Scientist: The target is a bacterial DUF2853 domain-containing protein: MSNYAESIERFVDNVNTAAIEGLVKHLGIALRNPDSATVAASDESELATIRDGFCAKHLEMGAEEADAAIAKVAETMKHDTAKCRVTFYYLLAEAAGKLEKFA

The starting nanobody, numbered sequentially along its chain, is: QVQLQESGGGLVQAGGSLRLSCAASERTIHFASSGWFRQAPGREREFLAQILWIGGTTYYAESVKDRTTISRDNAKNTVYLEMNNLNADDTGIYFCAADLDLFELDPNTVDYWGQGTQVTVSS

Folding the sequences together gives this model.
Amino acid sequence: MSNYAESIERFVDNVNTAAIEGLVKHLGIALRNPDSATVAASDESELATIRDGFCAKHLEMGAEEADAAIAKVAETMKHDTAKCRVTFYYLLAEAAGKLEKFA
Amino acid sequence: QVQLQESGGGLVQAGGSLRLSCAASERTIHFASSGWFRQAPGREREFLAQILWIGGTTYYAESVKDRTTISRDNAKNTVYLEMNNLNADDTGIYFCAADLDLFELDPNTVDYWGQGTQVTVSS
């Protein structure tokens, strides 16, 4: 099992571990299956799920703002062949200034 | 607009089974998660089961997991609930739920609810 904080530290200096734990708790059973524990950034329907679900509901982003944030995080993680969903969501929440909602 | 419609409710004898379905009116909505709740008279809605559309992982309330199956048919945009060995405590209104995100279903944040279907278990 990978260490989520260790994965996120590749992209940020000061990891909010309480926010990681909150994201893990909320994602729940989605983390038990590789298909749902990773983000397929080339799959438009999966990105739409992130835009219309996580970004809209929990980060309070409009669709245009969410699309831009998702694209930026996907670029940041471009060298991860299997993009960890917790890491992806963490970076989105940080960009939105909403990490504390999960702590 | 999106409507979830449950079917398959009604009167069932104790020891029997229920088989419910929940169909969405709009096929362009990409649900991330679907599930079932139920509500007995005078009680709060009780979680029964959840299925993720990505990967198909299922999760069941401990109280019913030994006799309950949730499943889906992606082509029909339909979610099913089967529960066996019914007793009087299973009487109530059964609700289909659907969410746009992958988070565990929370009755306070569910994006879409069905209208509910009555299941009555007779002795």

How does it sit?

Colleague: Its CDR3 lies against the target's helices. Binder F103 nestles among target H26, L27, F54, H58, Y89 and F102, while binder D99, D101 and D111 form salt bridges with target K57. CDR2 rests on target I29, A30 and S36. These structures, and every shift in binding we discuss, are computed predictions that no measurement has confirmed.

Scientist: What about L to S at position 100 with D to E at 101, in CDR3?

Colleague: That mutant is predicted to bind worse, so the parent sequence stays. Position 100 only grazes the target either way. The longer E101 hydrogen-bonds to target H26 and H58 but loses the K57 salt bridge, a possible cost.

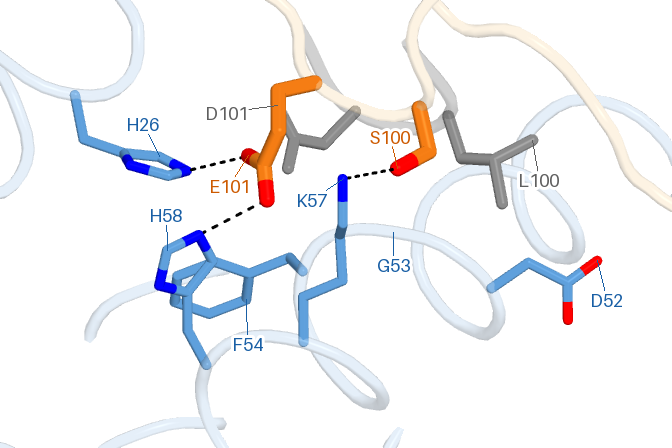
D to E at 101 and L to S at 100 near target H26, K57 and H58, with old side chains gray, new ones orange and target residues blue. The close-ups each come from a single predicted structure, whose polar contacts are dashed; only those that persist from model to model count as bonds in the text.

Scientist: L to M at position 52, L to T at 100 and D to W at 111?

Colleague: They are predicted to weaken binding greatly. No reliable pose emerges, so the new contacts are unknown, though tryptophan cannot replace D111's salt bridge to target K57.

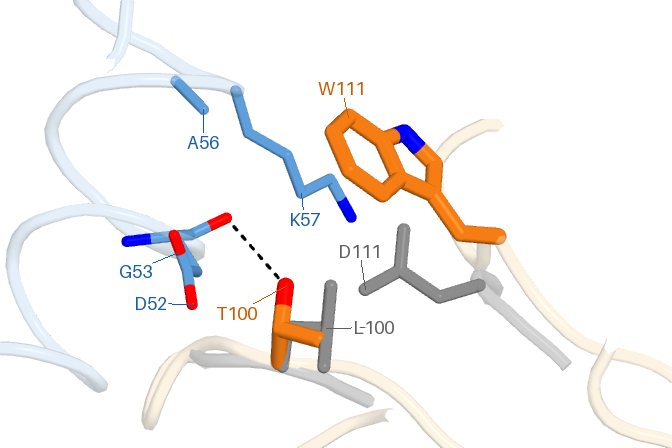
L to T at 100 and D to W at 111 near target D52, G53 and K57.

Scientist: Y to H at position 59, in CDR2, and E to L at 104, in CDR3?

Colleague: This mutant comes out ahead in the prediction and becomes the parent sequence. H59 still touches target I29. L104 keeps the backbone hydrogen bond to target H26 and also reaches I29, a hydrophobic contact that may help.

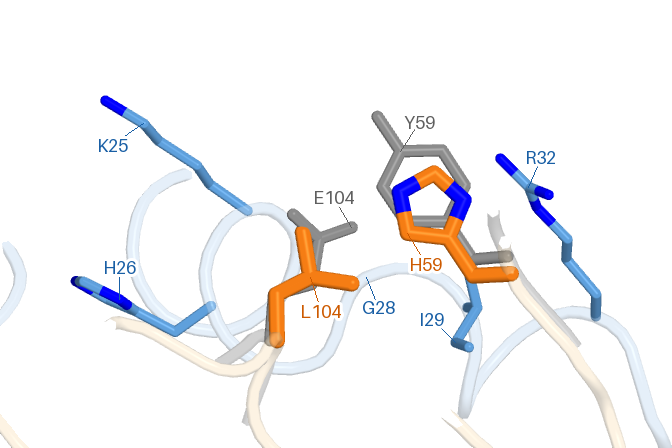
E to L at 104 and Y to H at 59 near target H26, G28 and I29.

Scientist: H to N at position 30, in CDR1, and L to I at 104?

Colleague: Predicted binding is about unchanged, and neither is kept. Position 30 still skims the target. I104 retains the backbone bond but loses target I29, suggesting that contact matters little.

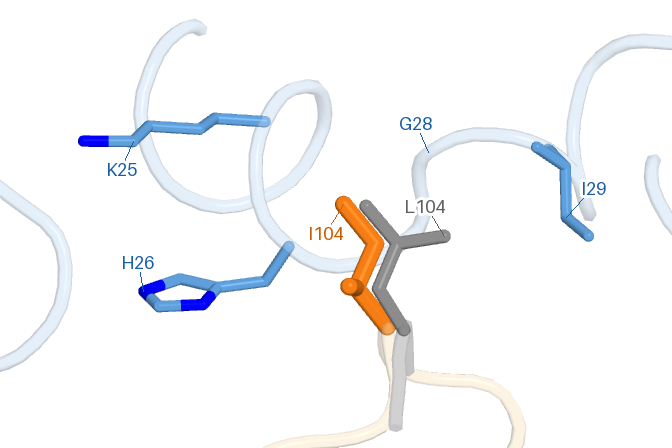
L to I at 104 near target H26, G28 and I29.

Scientist: L to E at position 104 with L to F at 105?

Colleague: The pair is predicted to bind much more tightly, and both carry forward. The restored E104 hydrogen-bonds to target H26 and lies against it, leaving G28 and I29. Position 105 has no lasting target contact before or after, so contacts hardly explain a gain this large.

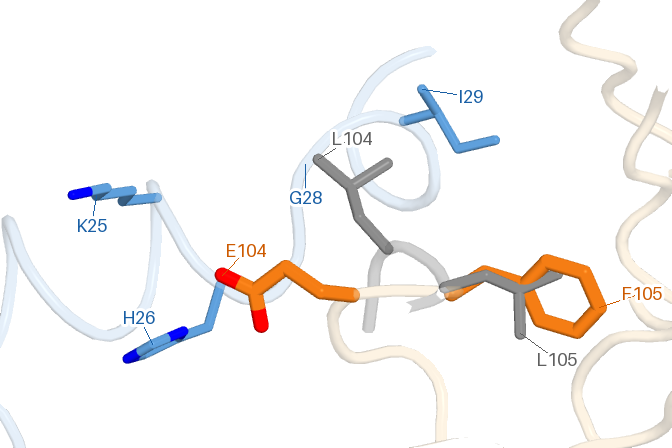
L to E at 104 and L to F at 105, with target H26, G28 and I29.

Scientist: T to S at positions 28 and 57, with E to F at 104?

Colleague: By the model, that is far less likely to bind. Binder position 28 stays off the interface, and S57 adds a hydrogen bond to target I29's backbone. F104 shifts onto target G28 and I29, giving up the H26 bond, which may matter more.

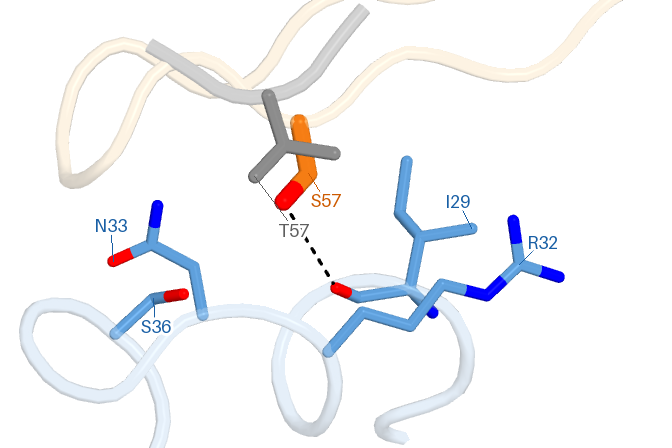
T to S at 57 near target I29, R32 and N33.

Scientist: G to T at position 55, L to Y at 100 and T to N at 109?

Colleague: They fall far behind in the prediction. N109 preserves the backbone bond to target K57, and Y100 meets target D52. T55 touches target N33 without glycine's backbone bond, and binder I54 leaves target S36 and E46. Perhaps CDR2 needs glycine's flexibility.

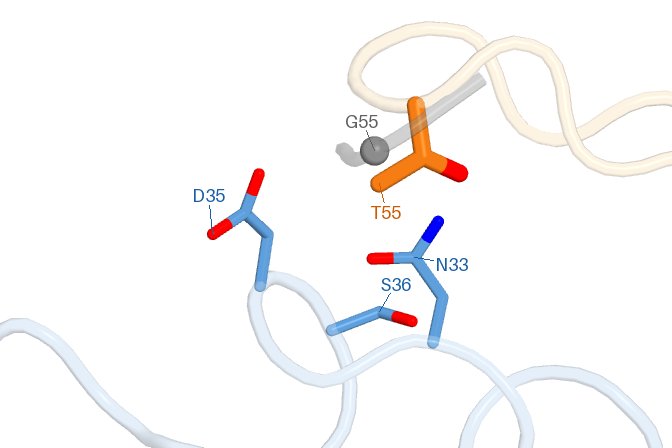
G to T at 55 near target N33, D35 and S36.

Scientist: T to I at position 57 and L to A at 102?

Colleague: These are predicted to weaken binding sharply. Binder I57 extends its reach to target R32 and N33, but the small A102 loses leucine's hold on target A30 and R85. Binder D101's salt bridge also goes, so CDR3 may sit less snugly.

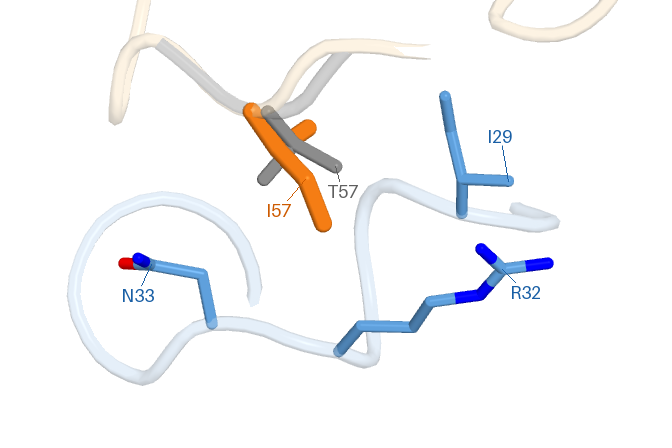
T to I at 57 near target I29, R32 and N33.

Scientist: L to Y at position 100 with T to S at 109?

Colleague: The mutant is predicted to bind much worse. Y100 again meets target D52, while S109 loses the backbone bond to target K57 and binder E104 leaves target H26. The bulky tyrosine may displace the loop, though it never appears alone.

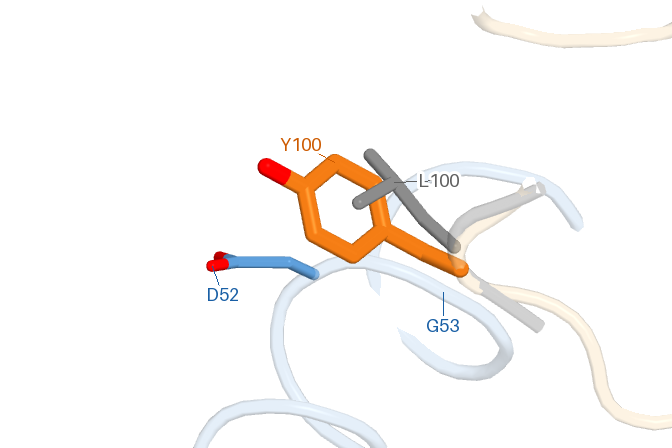
L to Y at 100 near target D52 and G53.

Scientist: I to V at position 29, H to Q at 59 and D to K at 99?

Colleague: Together they are predicted to strengthen binding, giving a new parent sequence. Binder V29 makes no stable target contact. Binder Q59 and Q50 settle against target I29, and D101 against target H58. That packing may offset K99, which replaces a salt bridge with a positive charge beside target K57.

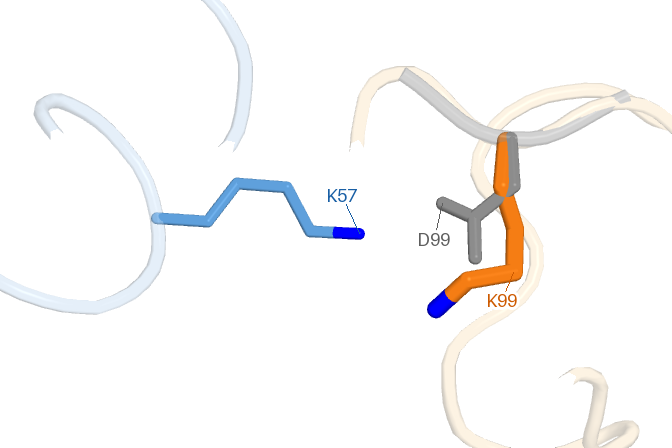
D to K at 99 near target K57.

Scientist: I to L at position 54 and F to K at 103?

Colleague: This one is predicted to bind more weakly. Binder L54 keeps isoleucine's contacts, but K103 retains only target H26 from the phenylalanine's pocket. A charged chain probably suits that largely aromatic hollow poorly.

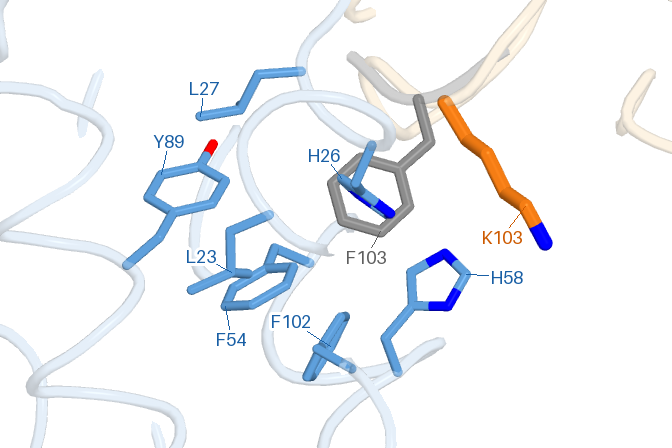
F to K at 103 near target H26, L27, F54 and Y89.

Scientist: D to E at position 101 and F to M at 103?

Colleague: They come out far behind in the prediction. E101 trades the salt bridge with target K57 for a hydrogen bond to H58. M103 touches only target H26, suggesting that hydrophobicity cannot substitute for a ring's shape.

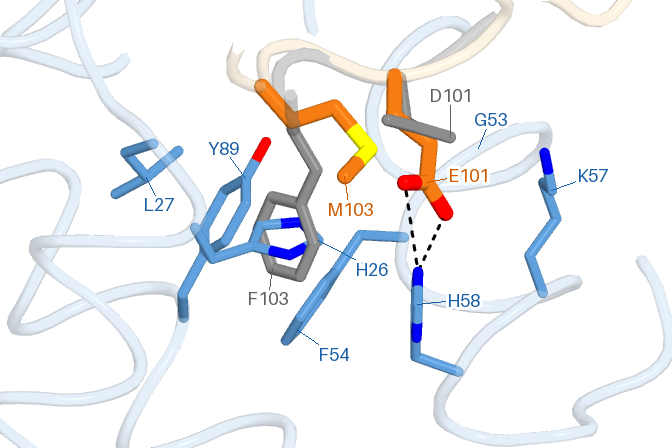
D to E at 101 and F to M at 103 near target H26, F54, K57 and H58.

Scientist: H to Q at position 30, L to N at 100 and F to N at 103?

Colleague: The model makes binding much less likely. Binder Q30 loses target A48, and N100 meets target D52. The small, polar N103 keeps only target H26, and the vacated pocket is the likeliest cause.

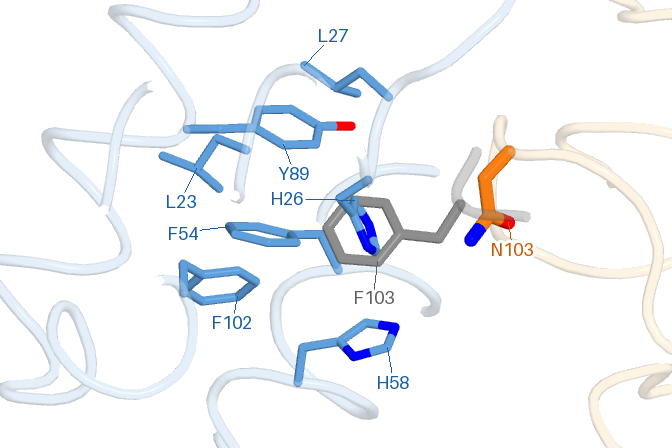
F to N at 103 near target H26, L27, F54 and Y89.

Scientist: Q to M at position 50, L to W at 102 and E to S at 104?

Colleague: That mutant is predicted to bind far worse. M50 and W102 keep their predecessors' partners, but S104 lets go of target H26, and binder F103 loses target L27 and F54. Tryptophan may crowd its neighbour, or serine may be too short.

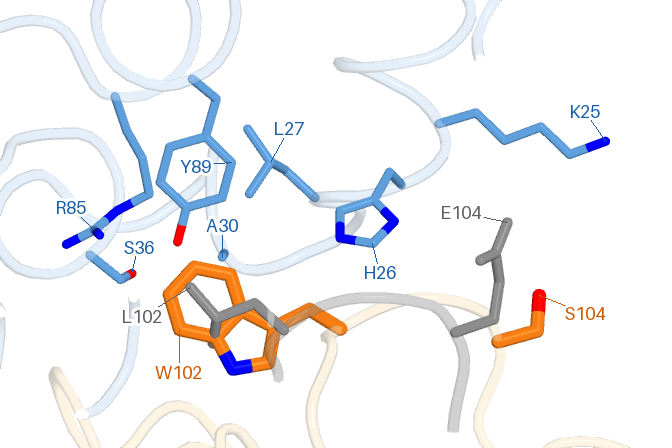
L to W at 102 and E to S at 104 near target H26, L27, A30 and R85.

Scientist: I to T at position 54, D to E at 101 and L to V at 102?

Colleague: They are predicted to weaken binding greatly, although E101 keeps the salt bridge this time. Binder T54 loses target E46, the shorter V102 merely brushes the surface, and F103 again slips off target L27 and F54. The bridge apparently cannot make up for looser packing.

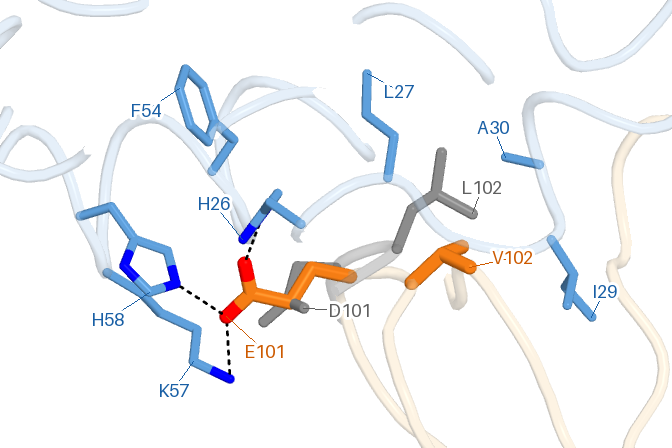
D to E at 101 and L to V at 102 near target L27, A30, K57 and H58.

Scientist: G to Q at position 55 and D to N at 101?

Colleague: The pair is predicted to bind far more weakly. Q55 exchanges the backbone bond to target N33 for a hydrogen bond to target E46. Neutral N101 bonds to target H58 but cannot form the K57 salt bridge. Either loss could contribute.

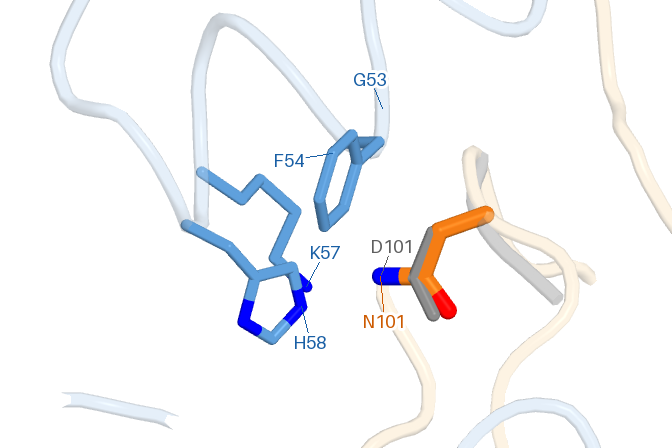
D to N at 101 near target G53, K57 and H58.

Scientist: Q to W at position 59 and E to L at 104?

Colleague: This lands far behind in the prediction. W59 adds target R32 to its I29 contact, and L104 bonds to target H26 through its backbone. Binder L102 loses target L27, and T109 its bond to target K57. Leucine at 104 was part of an earlier predicted gain, so its effect may depend on its surroundings.

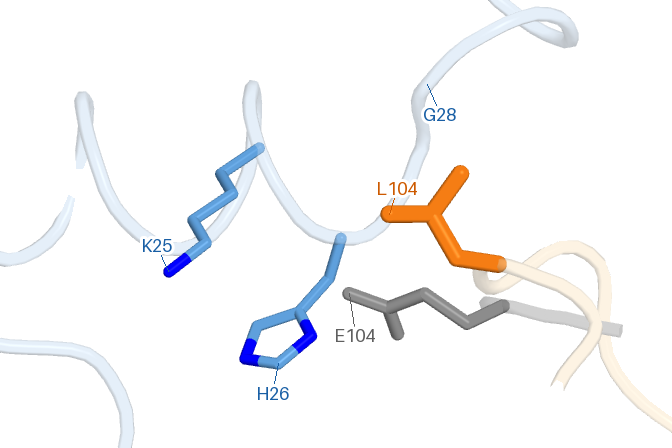
E to L at 104 near target K25, H26 and G28.

Scientist: Which design is best overall?

Colleague: The parent sequence carrying V29, Q59, K99 and F105, which is predicted to bind far better than the start, with a confidently modelled interface: QVQLQESGGGLVQAGGSLRLSCAASERTVHFASSGWFRQAPGREREFLAQILWIGGTTQYAESVKDRTTISRDNAKNTVYLEMNNLNADDTGIYFCAAKLDLFEFDPNTVDYWGQGTQVTVSS

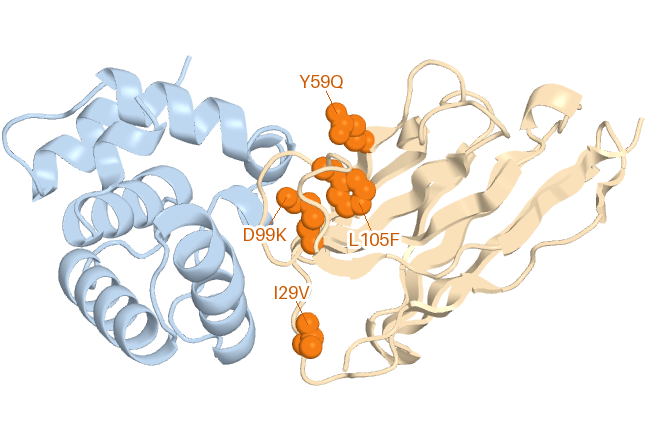
The final complex, target pale blue and binder pale orange, with side chains that differ from the start as orange spheres.

Scientist: So what does this target want?

Colleague: The predictions favor an aromatic F103 in the pocket around target L27, F54 and Y89, flanked by a medium-sized hydrophobic L102 and by E104 bonding to target H26. They favor short, acidic D101 and D111 at target K57, with T109's backbone bond, while position 99 need not be acidic. In CDR2, they favor G55 beside target N33 and packing around target I29. They argue against replacing the ring at 103, resizing 102, lengthening or neutralizing 101, and putting tyrosine at 100, though each of those changes came with other mutations.